# Nanobody substitutions at the surface of a DUF192 protein

The surface this nanobody covers is made of β-strands and neighbouring loops, where valines, prolines and phenylalanines lie among several acidic side chains. It belongs to a DUF192 domain-containing protein from Halobacteria.

Target sequence: MPRIVHDGGGGDDADARVLATDVTVADSFLARARGLMFRRSFPDGSALVFPFDGAAPRTLHMVCVPFDIDAVWLRGGRVERVARLSAWTGLGRAAADVVIELPAGAADGVRAGDTVRVEDG

Starting nanobody (VHH): QLQLVESGGGLVQAGGSMRLSCAASRNIKDDLVGWHRQAPGKQRELVAKILVDFTNYADSVKGRFTISRDNTKNTVYLQMNSLKVEDTAVYYCAARRLNEVPKYWGQGTQVTVSS

Backbone model:
């Protein structure tokens, strides 16, 4: 069971914390991209992971998403950007080879430059 | 370092089937592995990818191509059925770990589909 783990800015395991344990890998091909669209809720402890074959600008929009989320853009396991995206109108973009969507509040304390890992459970 | 070697390409008639193999020099069970193709005069495109049990396909190959993996042989496969002339390309495998930057490529294998 994959999980999302945040190592604080110091990089030491002593401050590592689990951000999500119910992880779904999401389709990132253009014609079949799936996300939070048409969902009514986003349960605590869950995450969507969008793995890409390489780093490029990745834009998230909140069209048809009726709740706030936390979004994390990663490059090689390092946070390029973290943002709270507002329901319906949120928009965020950063270079990334992985994007993670989490319930609002789940990425509190995550900052650019931190390490966030997708691990086997 | 990761070395990837593709094999299994060749000439096949339209409507036929072919299986490509991508053999890795180390365990790739946790890597994101993709098959890409490049037709003459075109840009390289991703056609299929696999991460653990998650698989994803380009629309142009969905329902015809299947990506799979055998972790005991450090090998990823691309089964190509109902081949069309437009599937003619050099096919490359590529792999990277989600938590790391480097991406590794094979040298490619030619697939030619004749009408």

Every structure and effect described here comes from a computed prediction of the interface, and none is measured. Numbering runs sequentially along each chain and follows no antibody scheme. Each step makes one or two substitutions in the baseline, the best binder so far, and they carry forward only if the variant comes out ahead.

## Step 1: p.Asp30Lys and p.Phe54Met

With p.Asp30Lys in CDR1 and p.Phe54Met in CDR2, the variant comes out far behind in the prediction. The binder's Asp30 sits near the like-charged target Asp120, while its Phe54 rests against target Val25, Ala26 and Asp27. Lysine should ease the repulsion, whereas methionine gives up a flat ring. The variant cannot be placed reliably, and the two effects cannot be separated.

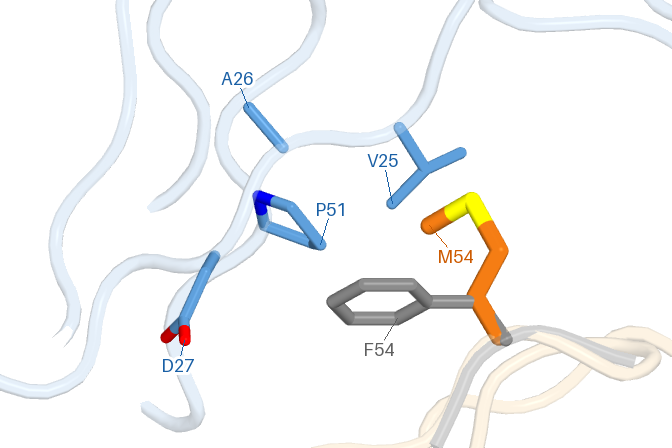
Close-up of p.Phe54Met overlaid on the baseline pose, with the old side chain gray, the new one orange, and target Val25, Ala26, Asp27 and Pro51 blue. In every panel, a dashed line is a polar contact in that particular model; the discussion ignores those that don't recur across predictions.

## Step 2: p.Phe54Val

On its own, p.Phe54Val puts the design far behind. No dependable binding pose emerges once the ring covering target Val25 through Asp27 is gone. Valine is also hydrophobic, but is probably too short to span that stretch.

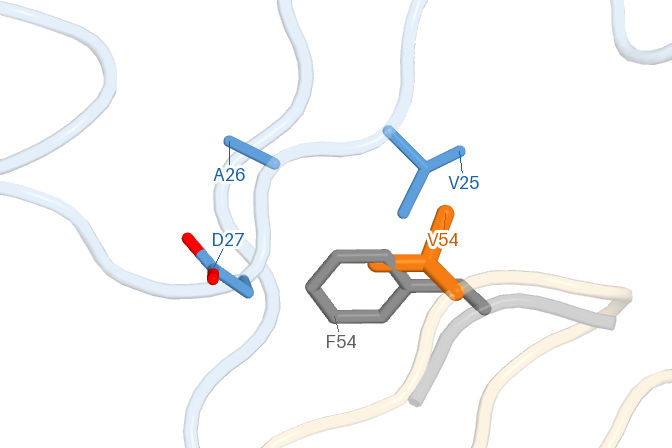
The p.Phe54Val substitution beside target Val25, Ala26 and Asp27.

## Step 3: p.Asp30Gly and p.Asn56Gly

The pair p.Asp30Gly and p.Asn56Gly comes out ahead in the prediction and becomes the baseline. Binder Gly30 makes no lasting contact, but the negative charge near target Asp120 is gone. In CDR2, Asn56 gives up a hydrogen bond to target Asp27 and packing against target Phe29, leaving a glycine that only grazes Asp27. Relief of repulsion may outweigh those losses, although neither substitution is tested alone.

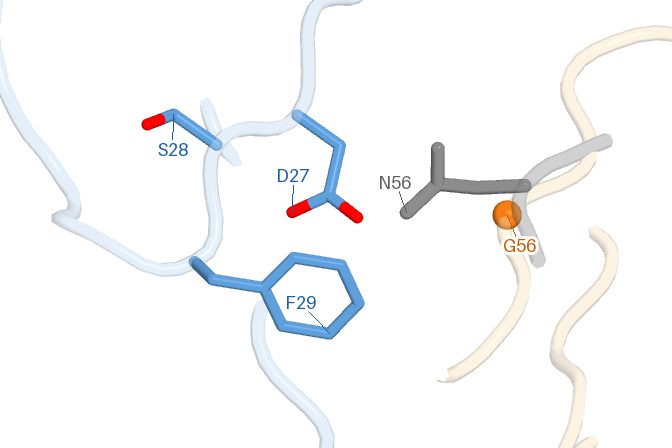
The p.Asn56Gly substitution near target Asp27, Ser28 and Phe29.

## Step 4: p.Leu98Tyr and p.Glu100Leu

Combining p.Leu98Tyr and p.Glu100Leu in CDR3 leaves the variant far behind. Binder Leu98 nestles against target Pro51, Val98 and Val118, while binder Glu100 merely brushes target Gly76 and Asp97. A larger, hydroxyl-tipped ring may fit poorly in the leucine's nonpolar site, but with two changes and no trustworthy pose, the cause stays open.

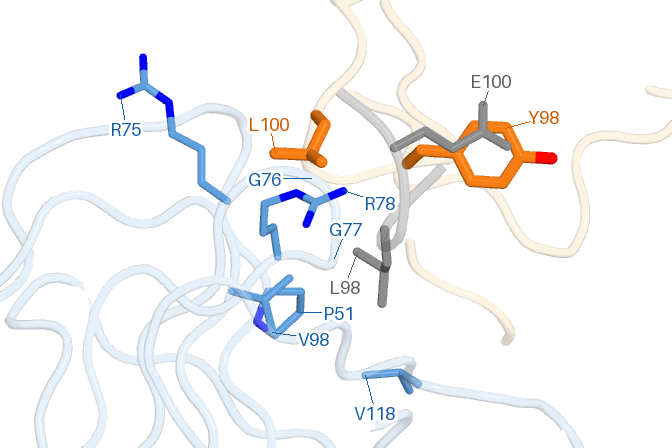
Overlay of p.Leu98Tyr and p.Glu100Leu on the baseline pose, near target Pro51, Gly76, Val98 and Val118.

## Step 5: p.Arg96Gln

The prediction places p.Arg96Gln far behind the baseline. This CDR3 arginine hydrogen-bonds to the backbone of target Phe52, Asp53 and Asp97, and also lies against Asp97 and forms a salt bridge with it. Glutamine is shorter, neutral and has fewer donor groups, which plausibly explains why the complex no longer settles into a clear arrangement.

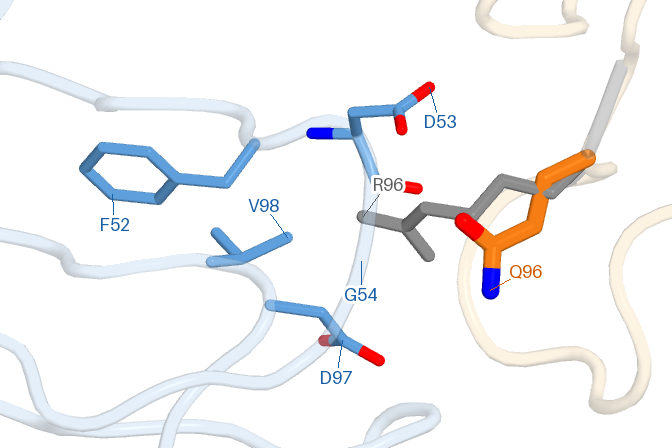
Overlay of p.Arg96Gln on the baseline pose, with target Phe52, Asp53 and Asp97.

## Step 6: p.Asn99Leu

With p.Asn99Leu, also in CDR3, the design comes out far behind. The asparagine leans on target Arg117 and hydrogen-bonds to the backbone of target Val118. Leucine is roughly similar in size but has no polar group, and the variant's placement becomes uncertain. Filling the space is apparently not enough.

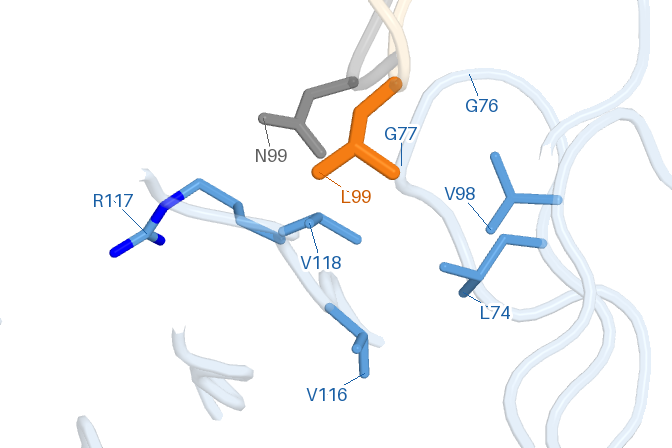
Overlay of p.Asn99Leu on the baseline pose, among target Gly76, Gly77, Arg117 and Val118.

## Step 7: p.Leu32Ile

The CDR1 substitution p.Leu32Ile lands far behind in the prediction. Binder Leu32 sits against target Pro51 and Phe52, and its isomer yields no reliable pose. Isoleucine branches closer to the backbone, so the likely problem is shape, since hydrophobicity hardly changes.

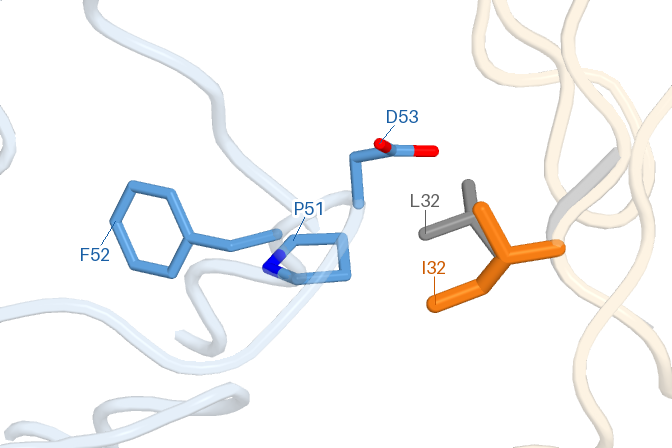
Overlay of p.Leu32Ile on the baseline pose, facing target Pro51, Phe52 and Asp53.

## Step 8: p.Asn99Asp

Introducing p.Asn99Asp puts the variant behind the baseline. Aspartate loses the asparagine's hold on target Arg117 and Val118 and only skims target Gly76 and Gly77. It keeps the outline of asparagine but trades a hydrogen-bond donor for a charge, which may suit the nearby backbone poorly.

Other contacts shift too. Binder Leu98 gains a backbone hydrogen bond with target Gly77, binder Val52 reaches target Asp120, and binder Leu32 leaves target Phe52. The binder's Phe54 exchanges target Ala26 and Asp27 for Pro2.

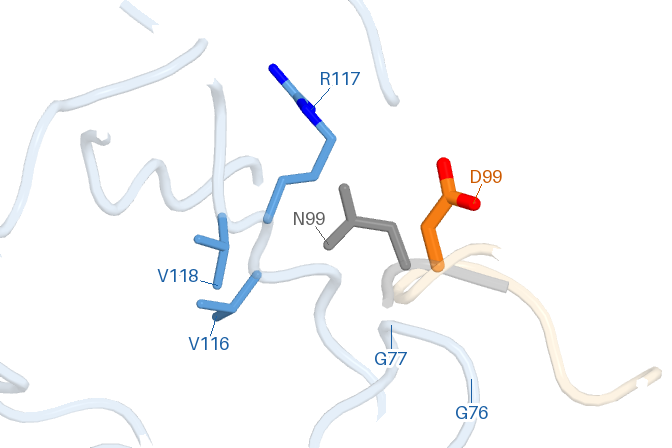
The p.Asn99Asp substitution with target Gly76, Gly77, Arg117 and Val118.

## Step 9: p.Asn99Ser

The p.Asn99Ser variant comes out behind. Serine can form hydrogen bonds but may lack the reach needed here, since it lets go of target Arg117 and Val118 and lightly touches Gly76 and Gly77. The binder also loses its Leu32 contact with target Phe52 and its Phe54 contacts with target Ala26 and Asp27. Gains elsewhere do not compensate: binder Lys29 forms a salt bridge with target Asp120, binder Val52 meets that same aspartate, and binder Phe54 reaches target Thr24.

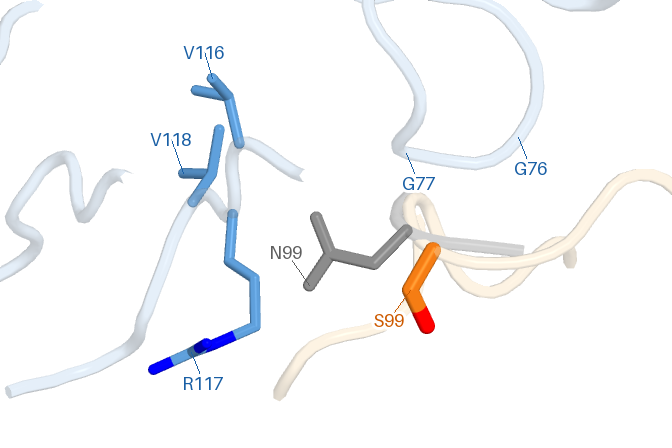
The p.Asn99Ser substitution with target Gly76, Gly77, Arg117 and Val118.

## Step 10: p.Ala58Met and p.Asn99Tyr

Together, p.Ala58Met and p.Asn99Tyr fall far behind in the prediction. Ala58 in CDR2 scarcely reaches target Phe29, so methionine adds length at a marginal contact. Tyrosine puts a bulky ring where the asparagine meets target Arg117 and Val118. No credible pose results, and this step alone cannot divide the blame.

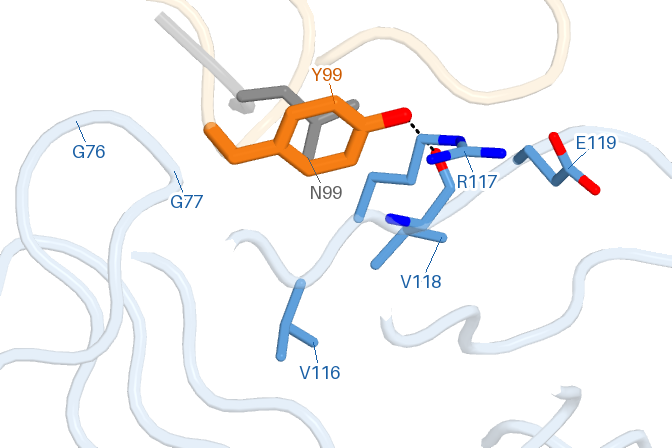
The p.Asn99Tyr substitution beside target Gly76, Gly77 and Val116 through Glu119.

## Step 11: p.Arg96Tyr and p.Asn99Ile

A variant carrying p.Arg96Tyr and p.Asn99Ile comes out far behind. Tyrosine cannot reproduce the arginine's salt bridge with target Asp97, and isoleucine offers no polar side chain to the backbone of target Val118. Either loss could account for the poorly defined complex.

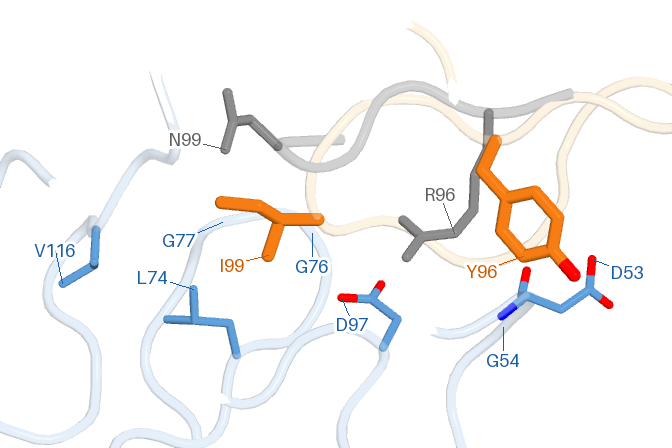
Overlay of p.Arg96Tyr and p.Asn99Ile on the baseline pose, near target Asp53, Gly76, Asp97 and Val116.

## Step 12: p.Val52Phe and p.Ala58Met

The CDR2 substitutions p.Val52Phe and p.Ala58Met come out ahead in the prediction, and both join the baseline. Where binder Val52 has no steady partner, phenylalanine lies against target Pro2, Val118, Glu119 and Asp120. Binder Met58 packs against target Phe29, which alanine hardly reaches. Both larger side chains plausibly fill unused space, though their shares of the gain are unknown.

Meanwhile, binder Phe54 moves from target Ala26 and Asp27 toward Thr24, and binder Lys49 loses a hydrogen bond to the backbone of target Pro51. Since methionine is accepted here, tyrosine becomes the likelier culprit in step 10.

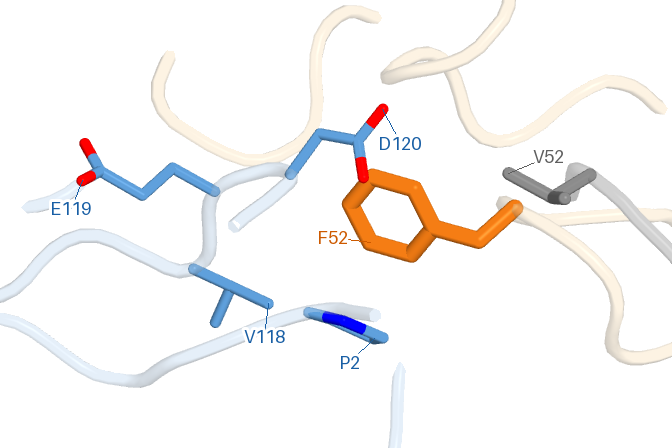
The p.Val52Phe substitution with target Pro2, Val118, Glu119 and Asp120.

## Step 13: p.Phe54Ala and p.Leu98His

Pairing p.Phe54Ala with p.Leu98His sends the design far behind the new baseline. Alanine removes the ring resting on target Thr24 and Val25, and histidine brings polar nitrogens to the leucine's site on target Val98 and Val118. Both could weaken nonpolar packing, but the pose is too uncertain to show which matters more.

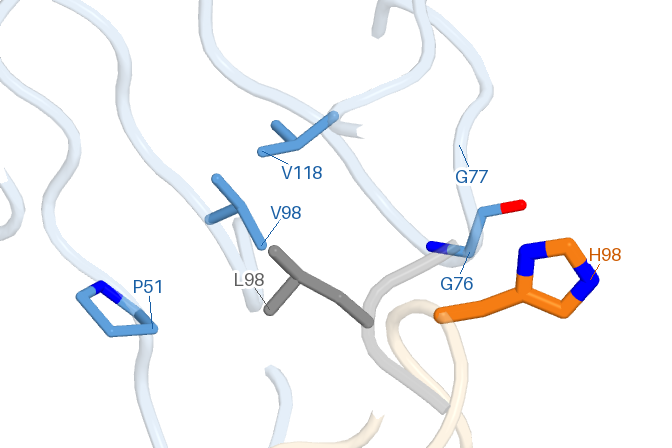
Overlay of p.Leu98His on the baseline pose, with target Pro51, Val98 and Val118.

## Step 14: p.Lys49Ala and p.Leu98Tyr

With p.Lys49Ala and p.Leu98Tyr, the variant comes out far behind in the prediction and lacks a convincing pose. Lys49 in CDR2 hydrogen-bonds to target Ser28 and lies along target Phe29, roles a methyl group is unlikely to fill. Tyrosine may also crowd target Val98 and Val118, where the leucine fits, although as in step 4 its effect is not isolated.

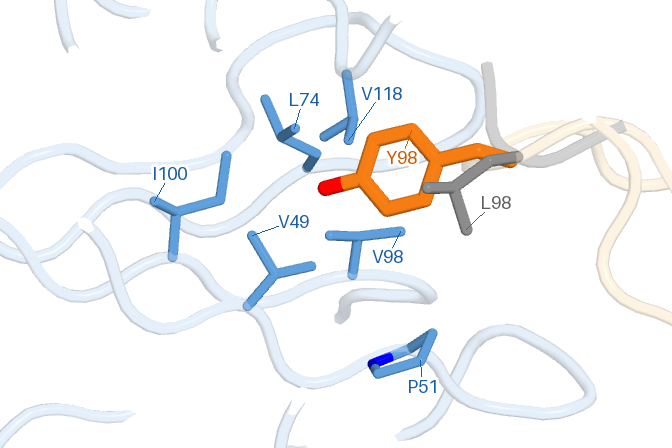
Overlay of p.Leu98Tyr on the baseline pose, among target Val49, Pro51, Leu74, Val98, Ile100 and Val118.

## Step 15: p.Leu32Ile

Tried on the current baseline, p.Leu32Ile comes out behind. Isoleucine keeps the leucine's contact with target Pro51 but misses target Phe52, again suggesting a poorer shape. The setback is milder than in step 7, perhaps because the added CDR2 packing helps hold the binder in place. The cost of a substitution can depend on its surroundings.

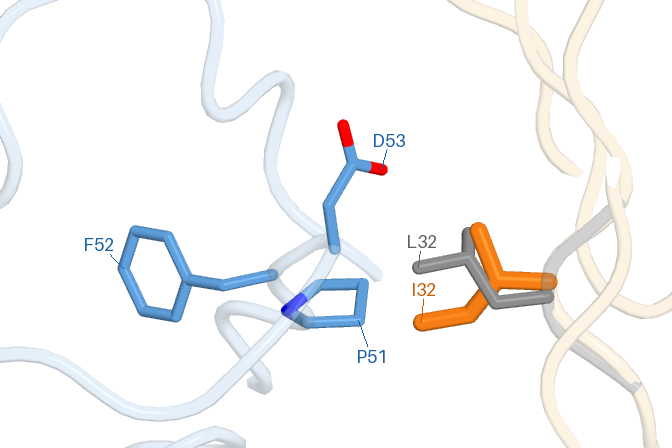
The p.Leu32Ile substitution next to target Pro51, Phe52 and Asp53.

## Step 16: p.Arg96Asp

The charge reversal p.Arg96Asp comes out far behind. It removes the side chain that bonds to the backbone of target Phe52, Asp53 and Asp97, and brings a carboxylate toward those two aspartates. No well-defined pose remains. Repulsion may contribute, but the glutamine result suggests that losing arginine is damaging in itself.

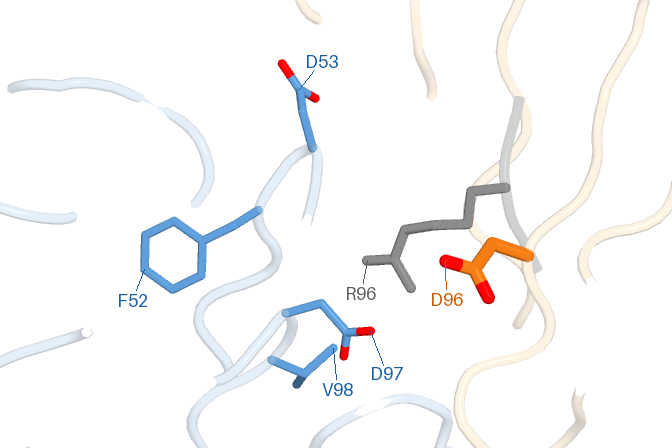
The p.Arg96Asp substitution with target Phe52, Asp53, Asp97 and Val98.

## Step 17: p.Arg97Asn

In the prediction, the CDR3 substitution p.Arg97Asn comes out ahead, so it enters the baseline. Neither side chain holds a steady contact with the target. Elsewhere, binder Leu98 regains target Pro51, while binder Leu32 loses target Phe52, so that contact is evidently dispensable here. The loop may sit more favorably, but the contacts do not clearly explain the gain.

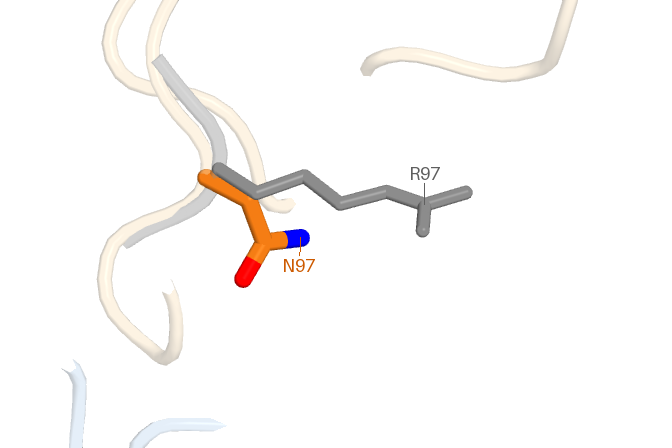
The p.Arg97Asn substitution, with no target residue near enough to be drawn.

## Step 18: p.Lys29Asn and p.Phe54Val

The combination of p.Lys29Asn and p.Phe54Val ends up behind. In CDR1, the lysine's packing and salt bridge with target Asp120 give way to a hydrogen bond. Valine keeps the phenylalanine's contact with target Val25 but not Thr24. Binder Phe52 also loses target Glu119 and binder Arg96 loses its bond to the backbone of target Asp53, while binder Leu32 recovers target Phe52. Either shortened side chain could be responsible.

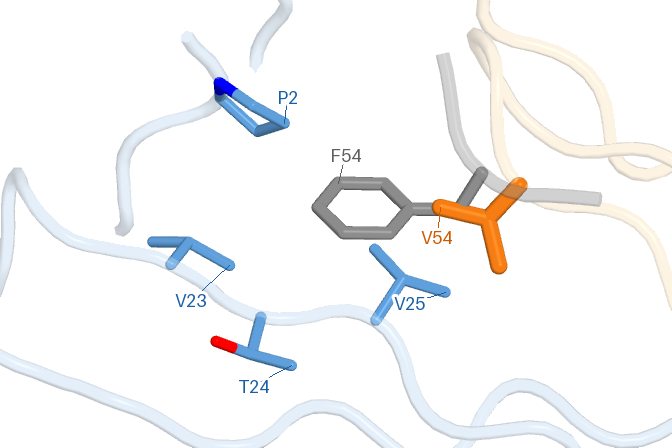
The p.Phe54Val substitution near target Pro2, Val23, Thr24 and Val25.

## Step 19: p.Asn99Tyr

Made alone, p.Asn99Tyr comes out far behind in the prediction. Like asparagine, the tyrosine residue rests on target Arg117 and hydrogen-bonds to the backbone of target Val118. Its neighbour, binder Leu98, leaves target Pro51 and gains a backbone hydrogen bond with target Gly77. Binder Leu32 picks up target Phe52, and binder Phe54 picks up target Pro2. The ring may displace the loop, but these contacts do not account for so large a drop.

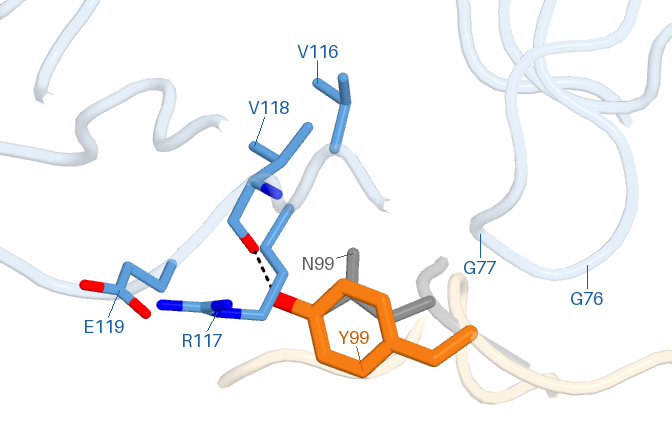
The p.Asn99Tyr substitution with target Gly76, Gly77 and Val116 through Glu119.

## The resulting design

The best design is the baseline from step 17, which comes out far ahead of the start and has a confidently predicted interface. It carries p.Asp30Gly, p.Val52Phe, p.Asn56Gly, p.Ala58Met and p.Arg97Asn.

Final sequence: QLQLVESGGGLVQAGGSMRLSCAASRNIKGDLVGWHRQAPGKQRELVAKILFDFTGYMDSVKGRFTISRDNTKNTVYLQMNSLKVEDTAVYYCAARNLNEVPKYWGQGTQVTVSS

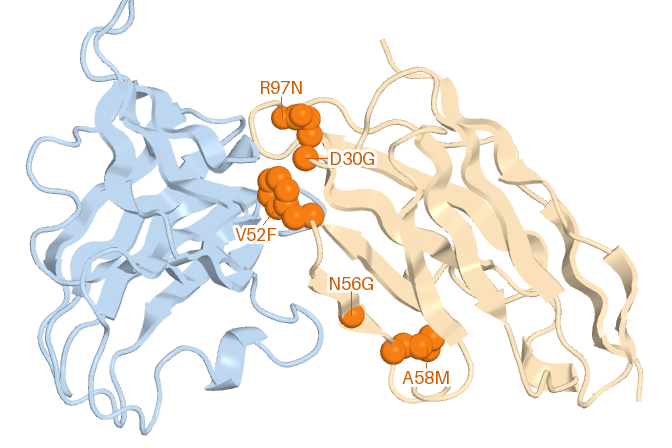
The whole final complex, with the target pale blue, the binder pale orange and the side chains that differ from the start as orange spheres.

## What this target wants from a binder

In CDR3, the predictions favor Arg96, whose long, positive side chain meets target Asp97 and nearby backbone, and Asn99, whose compact amide fits beside target Arg117 and Val118. Every replacement tried at either position falls behind. They also favor keeping binder Leu98 on target Pro51, Val98 and Val118, although that evidence comes only from paired substitutions.

In CDR2, the preference is for large nonpolar side chains: Phe54 on target Thr24 and Val25 and, judged as a pair, Phe52 near target Pro2 and Val118 with Met58 on target Phe29. In CDR1, Leu32 suits target Pro51 better than isoleucine does. Binder Lys29 at target Asp120 and binder Lys49 at target Ser28 look worth keeping, though neither is tested alone.

The predictions argue against shrinking binder Phe54, putting polar rings at binder position 98 and, more tentatively, placing negative charge beside the target's aspartates. At binder positions 32 and 99, they disfavor even close chemical relatives of the original side chains.